The target was a caspase family p20 domain-containing protein from Bdelloidea.

Target sequence: MATLSGSMSKLHRKIALVIGNQSYSKRPLANSVNDANDLADALRIIGFQVTLGADCTHQKMANLIDDFADKIQDQDLVMFYFAGHGFQYKEQNYLLPVDADEKIKRETNIKFNSINAQETLESLSSQTSYVTIFILDCCREYLFDDTSKFRGAKSSGSGLHAMIAPGGTLLQFACAPGSLAADGGGQDRNGLYTKHLLKQISVPNKHVDLIFSSVGAEVYKESKGKQMPYRVSSVMIDDNIYLNAIDADSKRLPSPSSKRTPVPTTSCKPSGEHKPQPTLPKPSYSGNKTISFLSK

Starting binder: MSLRVDFSGVSPRHREVARRAGLDPAEYGGPLLRMSEVEVILLRVYRAAADRELGPDDREFLNDVIRQLREWLREAREEERRAQ

Here is the predicted structure of the unmutated complex.
């Protein structure tokens, strides 16, 4: 296929809502805020307009979703990502805000203190968007304090329920519906699914289906089969969908890109090629900053 | 906004880990890195940190690299917005 950067009529605005909740008072998680922050950075770098929520209350989460839905324009590439707790109730999936632990004491509290995942998916995919990619990283056990008051809810140990993918959507579960990930060890900054998503999401000119199948394969392999991501597609587009399309001209004409004005060096070593050494003074107004890295 | 990195406190092993992960100012005509170059470097470091063969000590080092590059980028983007 020709490059998307060479055809302005095929360029799609990329917009994302990324939410990571971890600071639950009763059932905290370790990585969900890092997951969201790191994914938002990667998405911004590859050209997404990203709205980021970290440790959102119910009100904040609902407002972010409503505001994001209002921003969606025709032919947008839309992405939604949630990392945090989720559970099933009466065959519906609910995503937990960080204040839900203290507000959900019985089944009648669920609807008003959590976010229905299917309704969110439908609100983000109901227009003439190009494609909606919906990602749920909700693989961790969640237990209500008094299960006798939640007879219509399946325990969080049963994972999420299967969802219906409206037309034009790619639905990505970090775990197969009805299952959970094994407890992760460790000191990783990211959860297993999002670690591999970060590896794949920015790969240039890679079809979205291959991105997510690669994520799934890596998660499955690293977990030794204990975590199997699940994907549902109702996309009817007979074209490749790219998350990071780069200019084919940079492949044909690398010289202009490789000639970018380098930051000046006072000692130029003519290795490999003609890297002129402009002696521009470093603009102190641009916020020069040194980072000193340390080995421990 | 431009970034200068100082490796003087970095072991030879971690210096090589950083270089392989893409944090090498000489690759970009160093010693100063522009915001767009730091962005490319961050994406490469995310990929390196996901390597299953990476030992725990090297992973902790790269995680600290990620944390500091992210903070720098946040400041750089904020400064760019104020200049508009």
């Amino acid at each position: 296929m020709a490059t998307l950067s060479g055809s302005m009529s095929k360029l799609h605005r990329k917009i994302a809502l990324v939410i990571g909740n971890q600071s639950y008072s009763k059932r905290p998680l370790a990585n969900s805020v890092n997951d969201a922050n790191d994914l938002a950075d990667a998405l911004r770098i590859i050209g997404f307009q990203v709205t980021l929520g970290a440790d959102c209350t119910h009100q904040k989460m609902a407002n972010l979703i409503d505001d994001f839905a209002d921003k969606i324009q025709d032919q947008d590439l839309v992405m939604f990502y949630f990392a945090g707790h989720g559970f099933q109730y009466k065959e519906q999936n609910y995503l937990l805000p960080v204040d839900a632990d203290e507000k959900i004491k019985r089944e009648t509290n669920i609807k008003f203190n959590s976010i229905n995942a299917q309704e969110t998916l439908e609100s983000l995919s109901s227009q003439t968007s190009y494609v909606t990619i919906f990602i749920l990283d909700c693989c961790r056990e969640y237990l209500f304090d008094d299960t006798s008051k939640f007879r219509g809810a399946k325990s969080s140990g049963s994972g999420l329920h299967a969802m219906i993918a409206p037309g034009g959507t790619l639905l990505q579960f970090a775990c197969a519906p009805g299952s959970l990930a094994a407890d992760g060890g460790g000191q990783d900054r990211n959860g297993l699914y999002t670690k591999h998503l970060l590896k794949q999401i920015s790969v240039p000119n890679k079809h979205v289906d291959l991105i997510f199948s690669s994520v799934g394969a890596e998660v499955y392999k690293e977990s030794k089969g204990k975590q199997m991501p699940y994907r549902v597609s109702s996309v009817m587009i007979d074209d490749n969908i790219y998350l990071n399309a780069i200019d084919a001209d940079s492949k044909r004409l690398p010289s202009p890109s490789s000639k970018r004005t380098p930051v000046p060096t006072t000692s130029c070593k003519p290795s490999g090629e003609h890297k002129p050494q402009p002696t521009l003074p470093k603009p102190s107004y641009s916020g020069n900053k040194t980072i000193s890295f340390l080995s421990k | 906004m431009s970034l200068r990195v100082d490796f003087s406190g970095v072991s030879p092993r971690h210096r090589e880990v950083a270089r392989r992960a893409g944090l090498d100012p000489a690759e970009y005509g160093g010693p100063l890195l522009r915001m767009s170059e730091v962005e490319v470097i961050l994406l490469r470091v995310y990929r390196a940190a996901a390597d299953r063969e990476l030992g725990p000590d090297d992973r902790e080092f790269l995680n600290d690299v990620i944390r500091q590059l992210r903070e720098w980028l946040r400041e750089a983007r904020e400064e760019e917005r104020r200049a508009q």

All structures and binding outcomes here were computational predictions, not measurements.

The variant with valine 10 to phenylalanine and glycine 29 to tyrosine was dropped, with weaker predicted binding. Phe10 touched the target's Phe293 as valine had, and Tyr29 found no lasting partner. Backbone hydrogen bonds to target Phe293 and Ser295 disappeared, suggesting that the added bulk disturbed the neighboring loop.

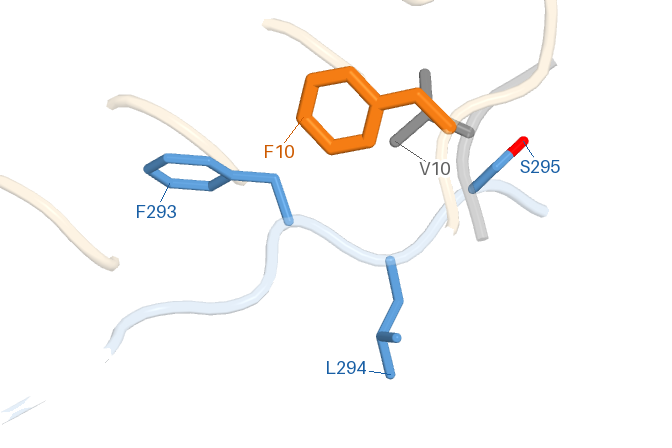
Valine 10 to phenylalanine near target Phe293, Leu294 and Ser295, with the old side chain gray, the new one orange and the target's residues blue. In every panel, a dashed line is a polar contact in that particular model; a bond that most other predictions lack is treated as absent in the text.

Following valine 5 to leucine and arginine 52 to tyrosine, the binder was predicted to bind more strongly, and became the best design so far. Leu5, in the binder's strand, still lay against target Phe293. Loop residue Tyr52 gave up a salt bridge to target Glu218 but kept contact with Lys221 and Glu222. Removing a positive charge beside that lysine may have helped, though neither mutation was tested alone.

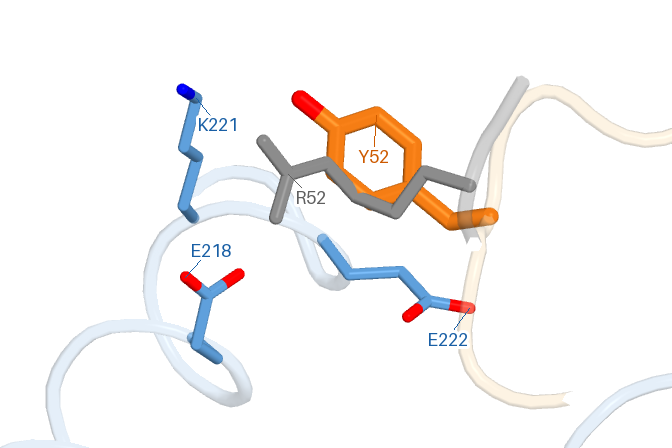
Arginine 52 to tyrosine near target Glu218, Lys221 and Glu222.

When aspartate 6 to glutamate, leucine 43 to methionine and tyrosine 46 to serine were applied, predicted binding fell sharply. Glu6 preserved the strand's hydrogen bonds, but the binder sat differently. In its second helix, Met43 lost leucine's contacts with target Ala42, Ile45 and Ser202, while Ser46 lost tyrosine's hydrogen bond to Asp38 and packing against Leu198. These helix losses seemed the likelier cause.

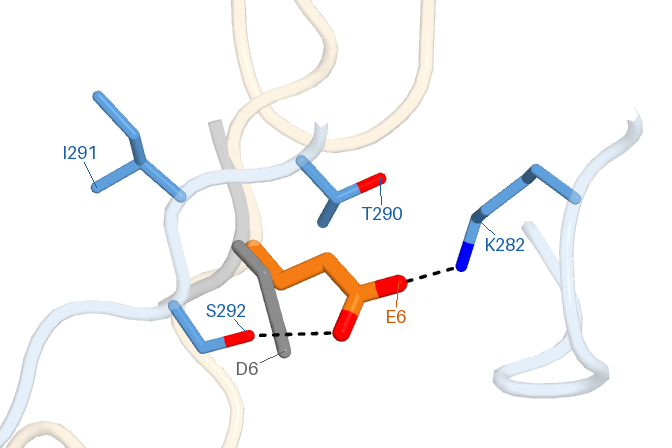
Aspartate 6 to glutamate near target Thr290, Ile291 and Ser292, with the old binder laid onto the new pose.

The predicted affinity conferred by arginine 4 to aspartate, valine 10 to isoleucine and arginine 70 to tyrosine trailed far behind the best design so far. No reliable binding arrangement emerged. Arg4 had paired with the target's strand, and Val10 had touched target Phe293 and Leu294. Arg70, in the third helix, had formed salt bridges with target Asp38 and Asp41, which neutral tyrosine could not replace.

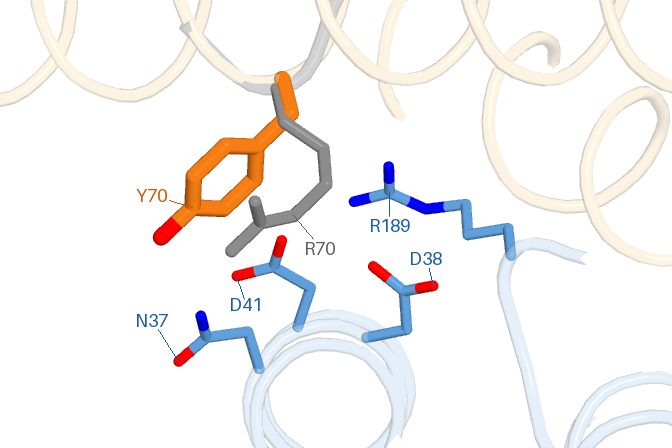
Arginine 70 to tyrosine near target Asp38 and Asp41, with the variant laid onto the earlier pose.

The variant with leucine 5 to asparagine and tryptophan 72 to phenylalanine brought no clear predicted gain or loss, and was not kept. Polar Asn5 only grazed target Phe293, and the smaller Phe72 left target Lys289 and Ile291. The binder shifted and shed some strand hydrogen bonds, so the contacts did not explain the even result.

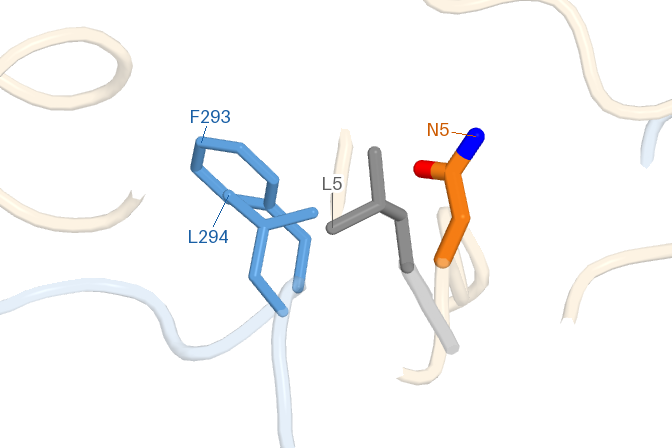
Leucine 5 to asparagine near target Phe293 and Leu294, with the old binder laid onto the new pose.

After proline 12 to alanine and alanine 26 to glutamate, modelled binding was stronger, and both mutations were carried forward. Neither position, in the first helix and a loop respectively, held a stable target contact before or after. Binder Pro31 and Glu37 gained contacts with target Ser257 and Pro254, so any benefit was probably indirect.

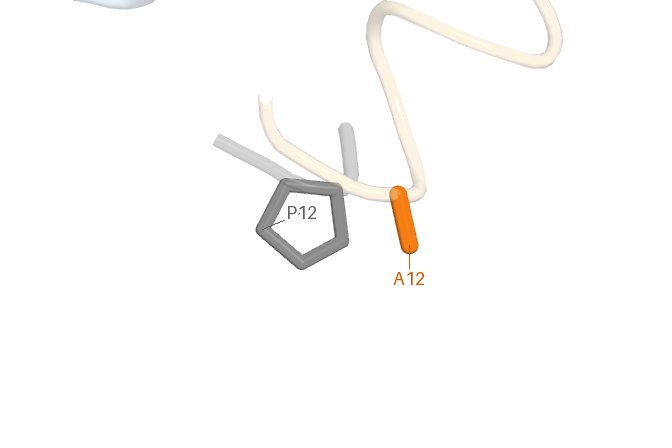
Proline 12 to alanine, with no target residue close enough to be drawn.

With serine 2 to lysine, glutamate 27 to arginine and glutamate 79 to alanine applied, predicted binding went up, making this the best design so far. Lys2, just before the strand, kept its backbone pairing with target Lys289 and added a hydrogen bond to Asn288. The glutamates had only brushed the target, and their replacements made no persistent contact. The new bond or the more positive overall charge might have contributed.

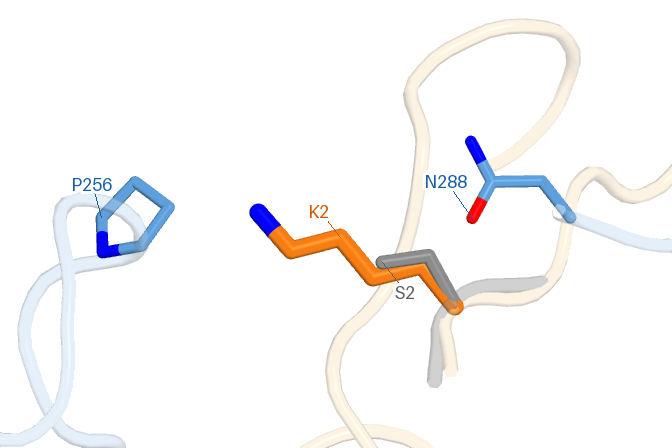
Serine 2 to lysine near target Asn288 and Pro256, with the old binder laid onto the new pose.

The computed affinity with tyrosine 46 to leucine and arginine 47 to isoleucine fell short of the best design so far. Leu46 lay against target Asp38 and Asp41 but lost the hydrogen bond to Asp38 and the contact with Leu198. Ile47 still touched target Lys199 but could not hydrogen-bond to Ser202. The binder shifted, and purely hydrophobic side chains appeared to suit this partly polar surface poorly.

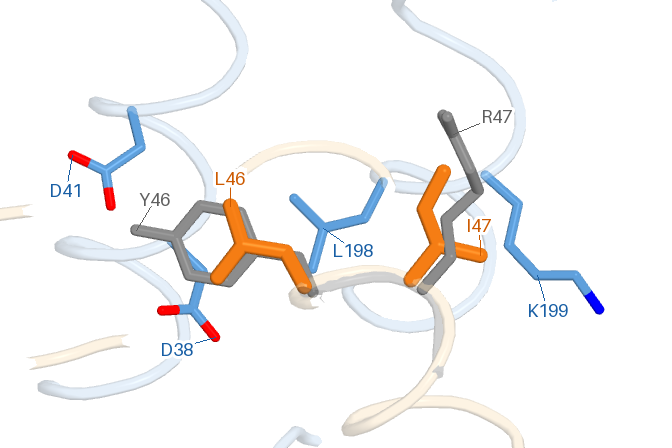
Tyrosine 46 to leucine and arginine 47 to isoleucine near target Asp38, Asp41, Leu198 and Lys199, with the old binder laid onto the new pose.

The variant with arginine 59 to leucine and phenylalanine 61 to leucine, both in the third helix, was dropped, with much weaker predicted binding. Leu59 still touched target Gln187 but lost the salt bridge to Asp188. Leu61 settled against target Phe293, which phenylalanine had only skimmed. The binder shifted and lost hydrogen bonds to target Ser292 and Ser295, so the missing charge may have been only part of the cost.

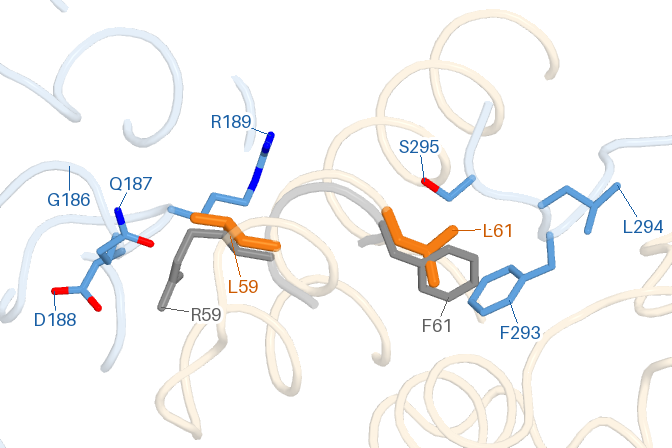
Arginine 59 to leucine and phenylalanine 61 to leucine near target Gln187, Asp188 and Phe293, with the old binder laid onto the new pose.

Following leucine 5 to isoleucine, serine 11 to glutamine and leucine 69 to serine, the binder was expected to bind far more weakly, and could not be placed with confidence. Leu5 had rested on target Phe293, and Ser11 had hydrogen-bonded to target Ser295. Leu69 had hardly reached the target, so a polar serine there may instead have loosened the binder's own fold.

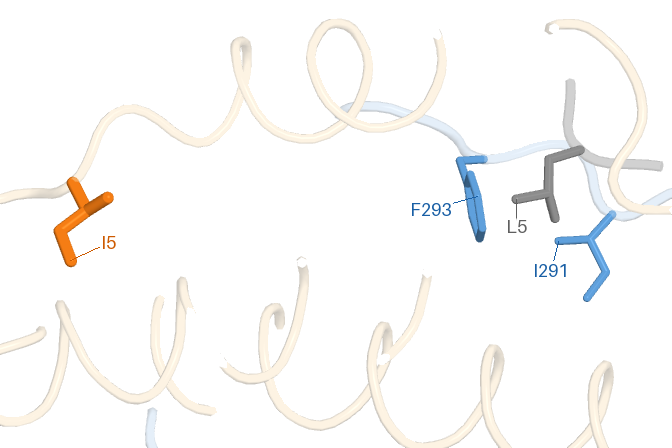
Leucine 5 to isoleucine near target Ile291 and Phe293, with the variant laid onto the earlier pose.

When leucine 5 to tyrosine and tyrosine 52 to histidine were applied, modelled binding dropped steeply. Tyr5 still met target Phe293, and His52 still met target Glu222. Binder Leu3 and Arg4 lost contact with target Thr290, while other contacts formed around Phe293 and Leu294. These small changes did not account for so large a fall.

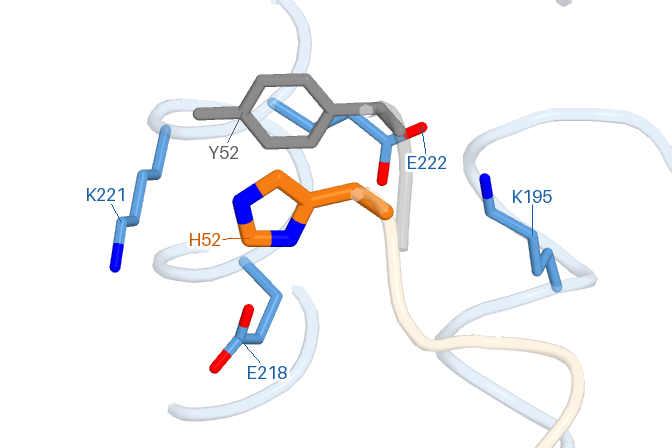
Tyrosine 52 to histidine near target Glu218, Lys221 and Glu222.

The predicted affinity from alanine 50 to leucine and aspartate 64 to leucine lay far below that of the best design so far, and no dependable complex was obtained. Ala50, in the second helix, had fitted against target Lys195 and Lys199, whereas Asp64 had no regular target partner. Leucine may have been too large for position 50.

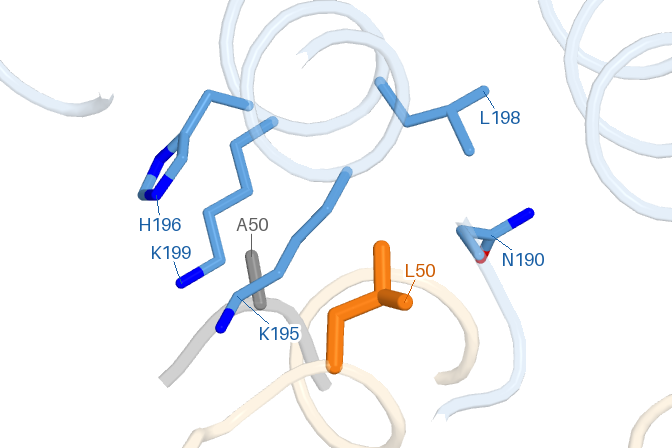
Alanine 50 to leucine near target Lys195, Leu198 and Lys199.

The variant with histidine 14 to glutamine and arginine 70 to glutamate was dropped, with far poorer predicted binding and no trustworthy placement. His14, in the first helix, had hydrogen-bonded to target Ser295. Glu70 put a negative charge where arginine had bridged target Asp38 and Asp41. As with tyrosine there, losing those salt bridges was a plausible cause.

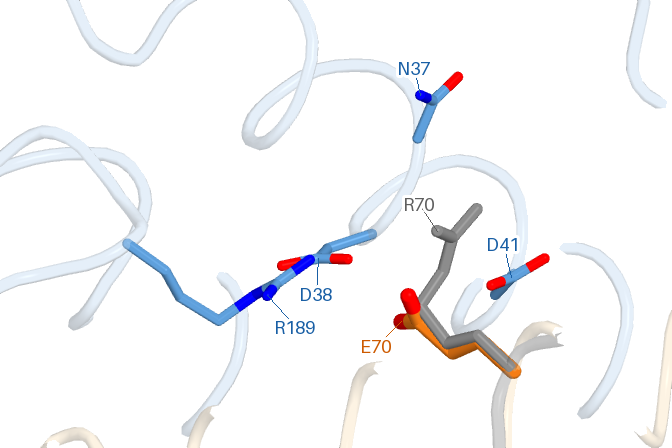
Arginine 70 to glutamate near target Asp38 and Asp41, with the variant laid onto the earlier pose.

After glutamate 37 to tyrosine, arginine 67 to lysine and glutamine 84 to phenylalanine, predicted binding was much weaker. In the second helix, Tyr37 traded contact with target Leu253 for Pro254 and Pro256, while Lys67 and Phe84 made no sustained contact. Binder Tyr46 left target Leu198, and binder Arg59 stopped packing against Gln187 and Asp188, suggesting a looser fit across the helices.

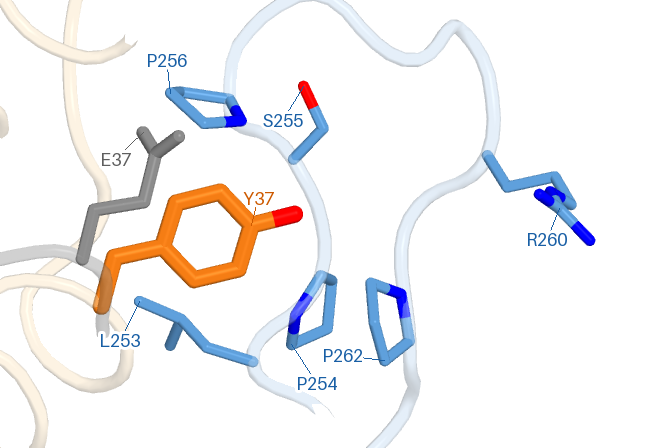
Glutamate 37 to tyrosine near target Leu253, Pro254 and Pro256.

The best design overall carried Lys2, Leu5, Ala12, Glu26, Arg27, Tyr52 and Ala79. It had a confidently modelled interface and far better predicted binding than the start.

Final binder: MKLRLDFSGVSARHREVARRAGLDPERYGGPLLRMSEVEVILLRVYRAAADYELGPDDREFLNDVIRQLREWLREAREAERRAQ

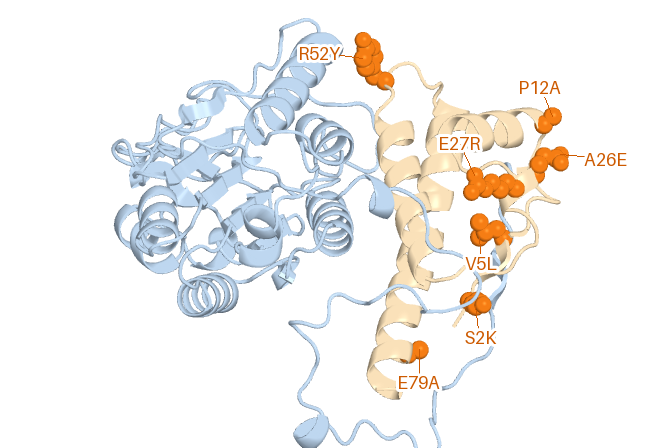
The final complex, with the target pale blue, the binder pale orange and the side chains that differ from the start as orange spheres.

The predictions favored backbone pairing of binder residues 2, 4, 6 and 9 with target Lys289 to Ser295, with Ser11 and His14 hydrogen-bonding to Ser295. Leu5, Phe7 and Val10 gave target Phe293 hydrophobic cover, though position 5 tolerated asparagine in one variant.

On the binder's helices, they favored hydrophobic Leu43 against target Ala42 and Ile45, hydrogen-bonding Tyr46 and Arg47 toward Asp38 and Ser202, and a small residue at 50. Arginines at 59, 70 and 77 matched target Asp188, Asp38 and Asp41, while neutral Tyr52 appeared to suit its loop. They disfavored removing the charge at 59 or 70, stripping the polar groups at 46 and 47, and adding bulk at 10 or 50. Because mutations always came in groups, each single-position preference remained an inference.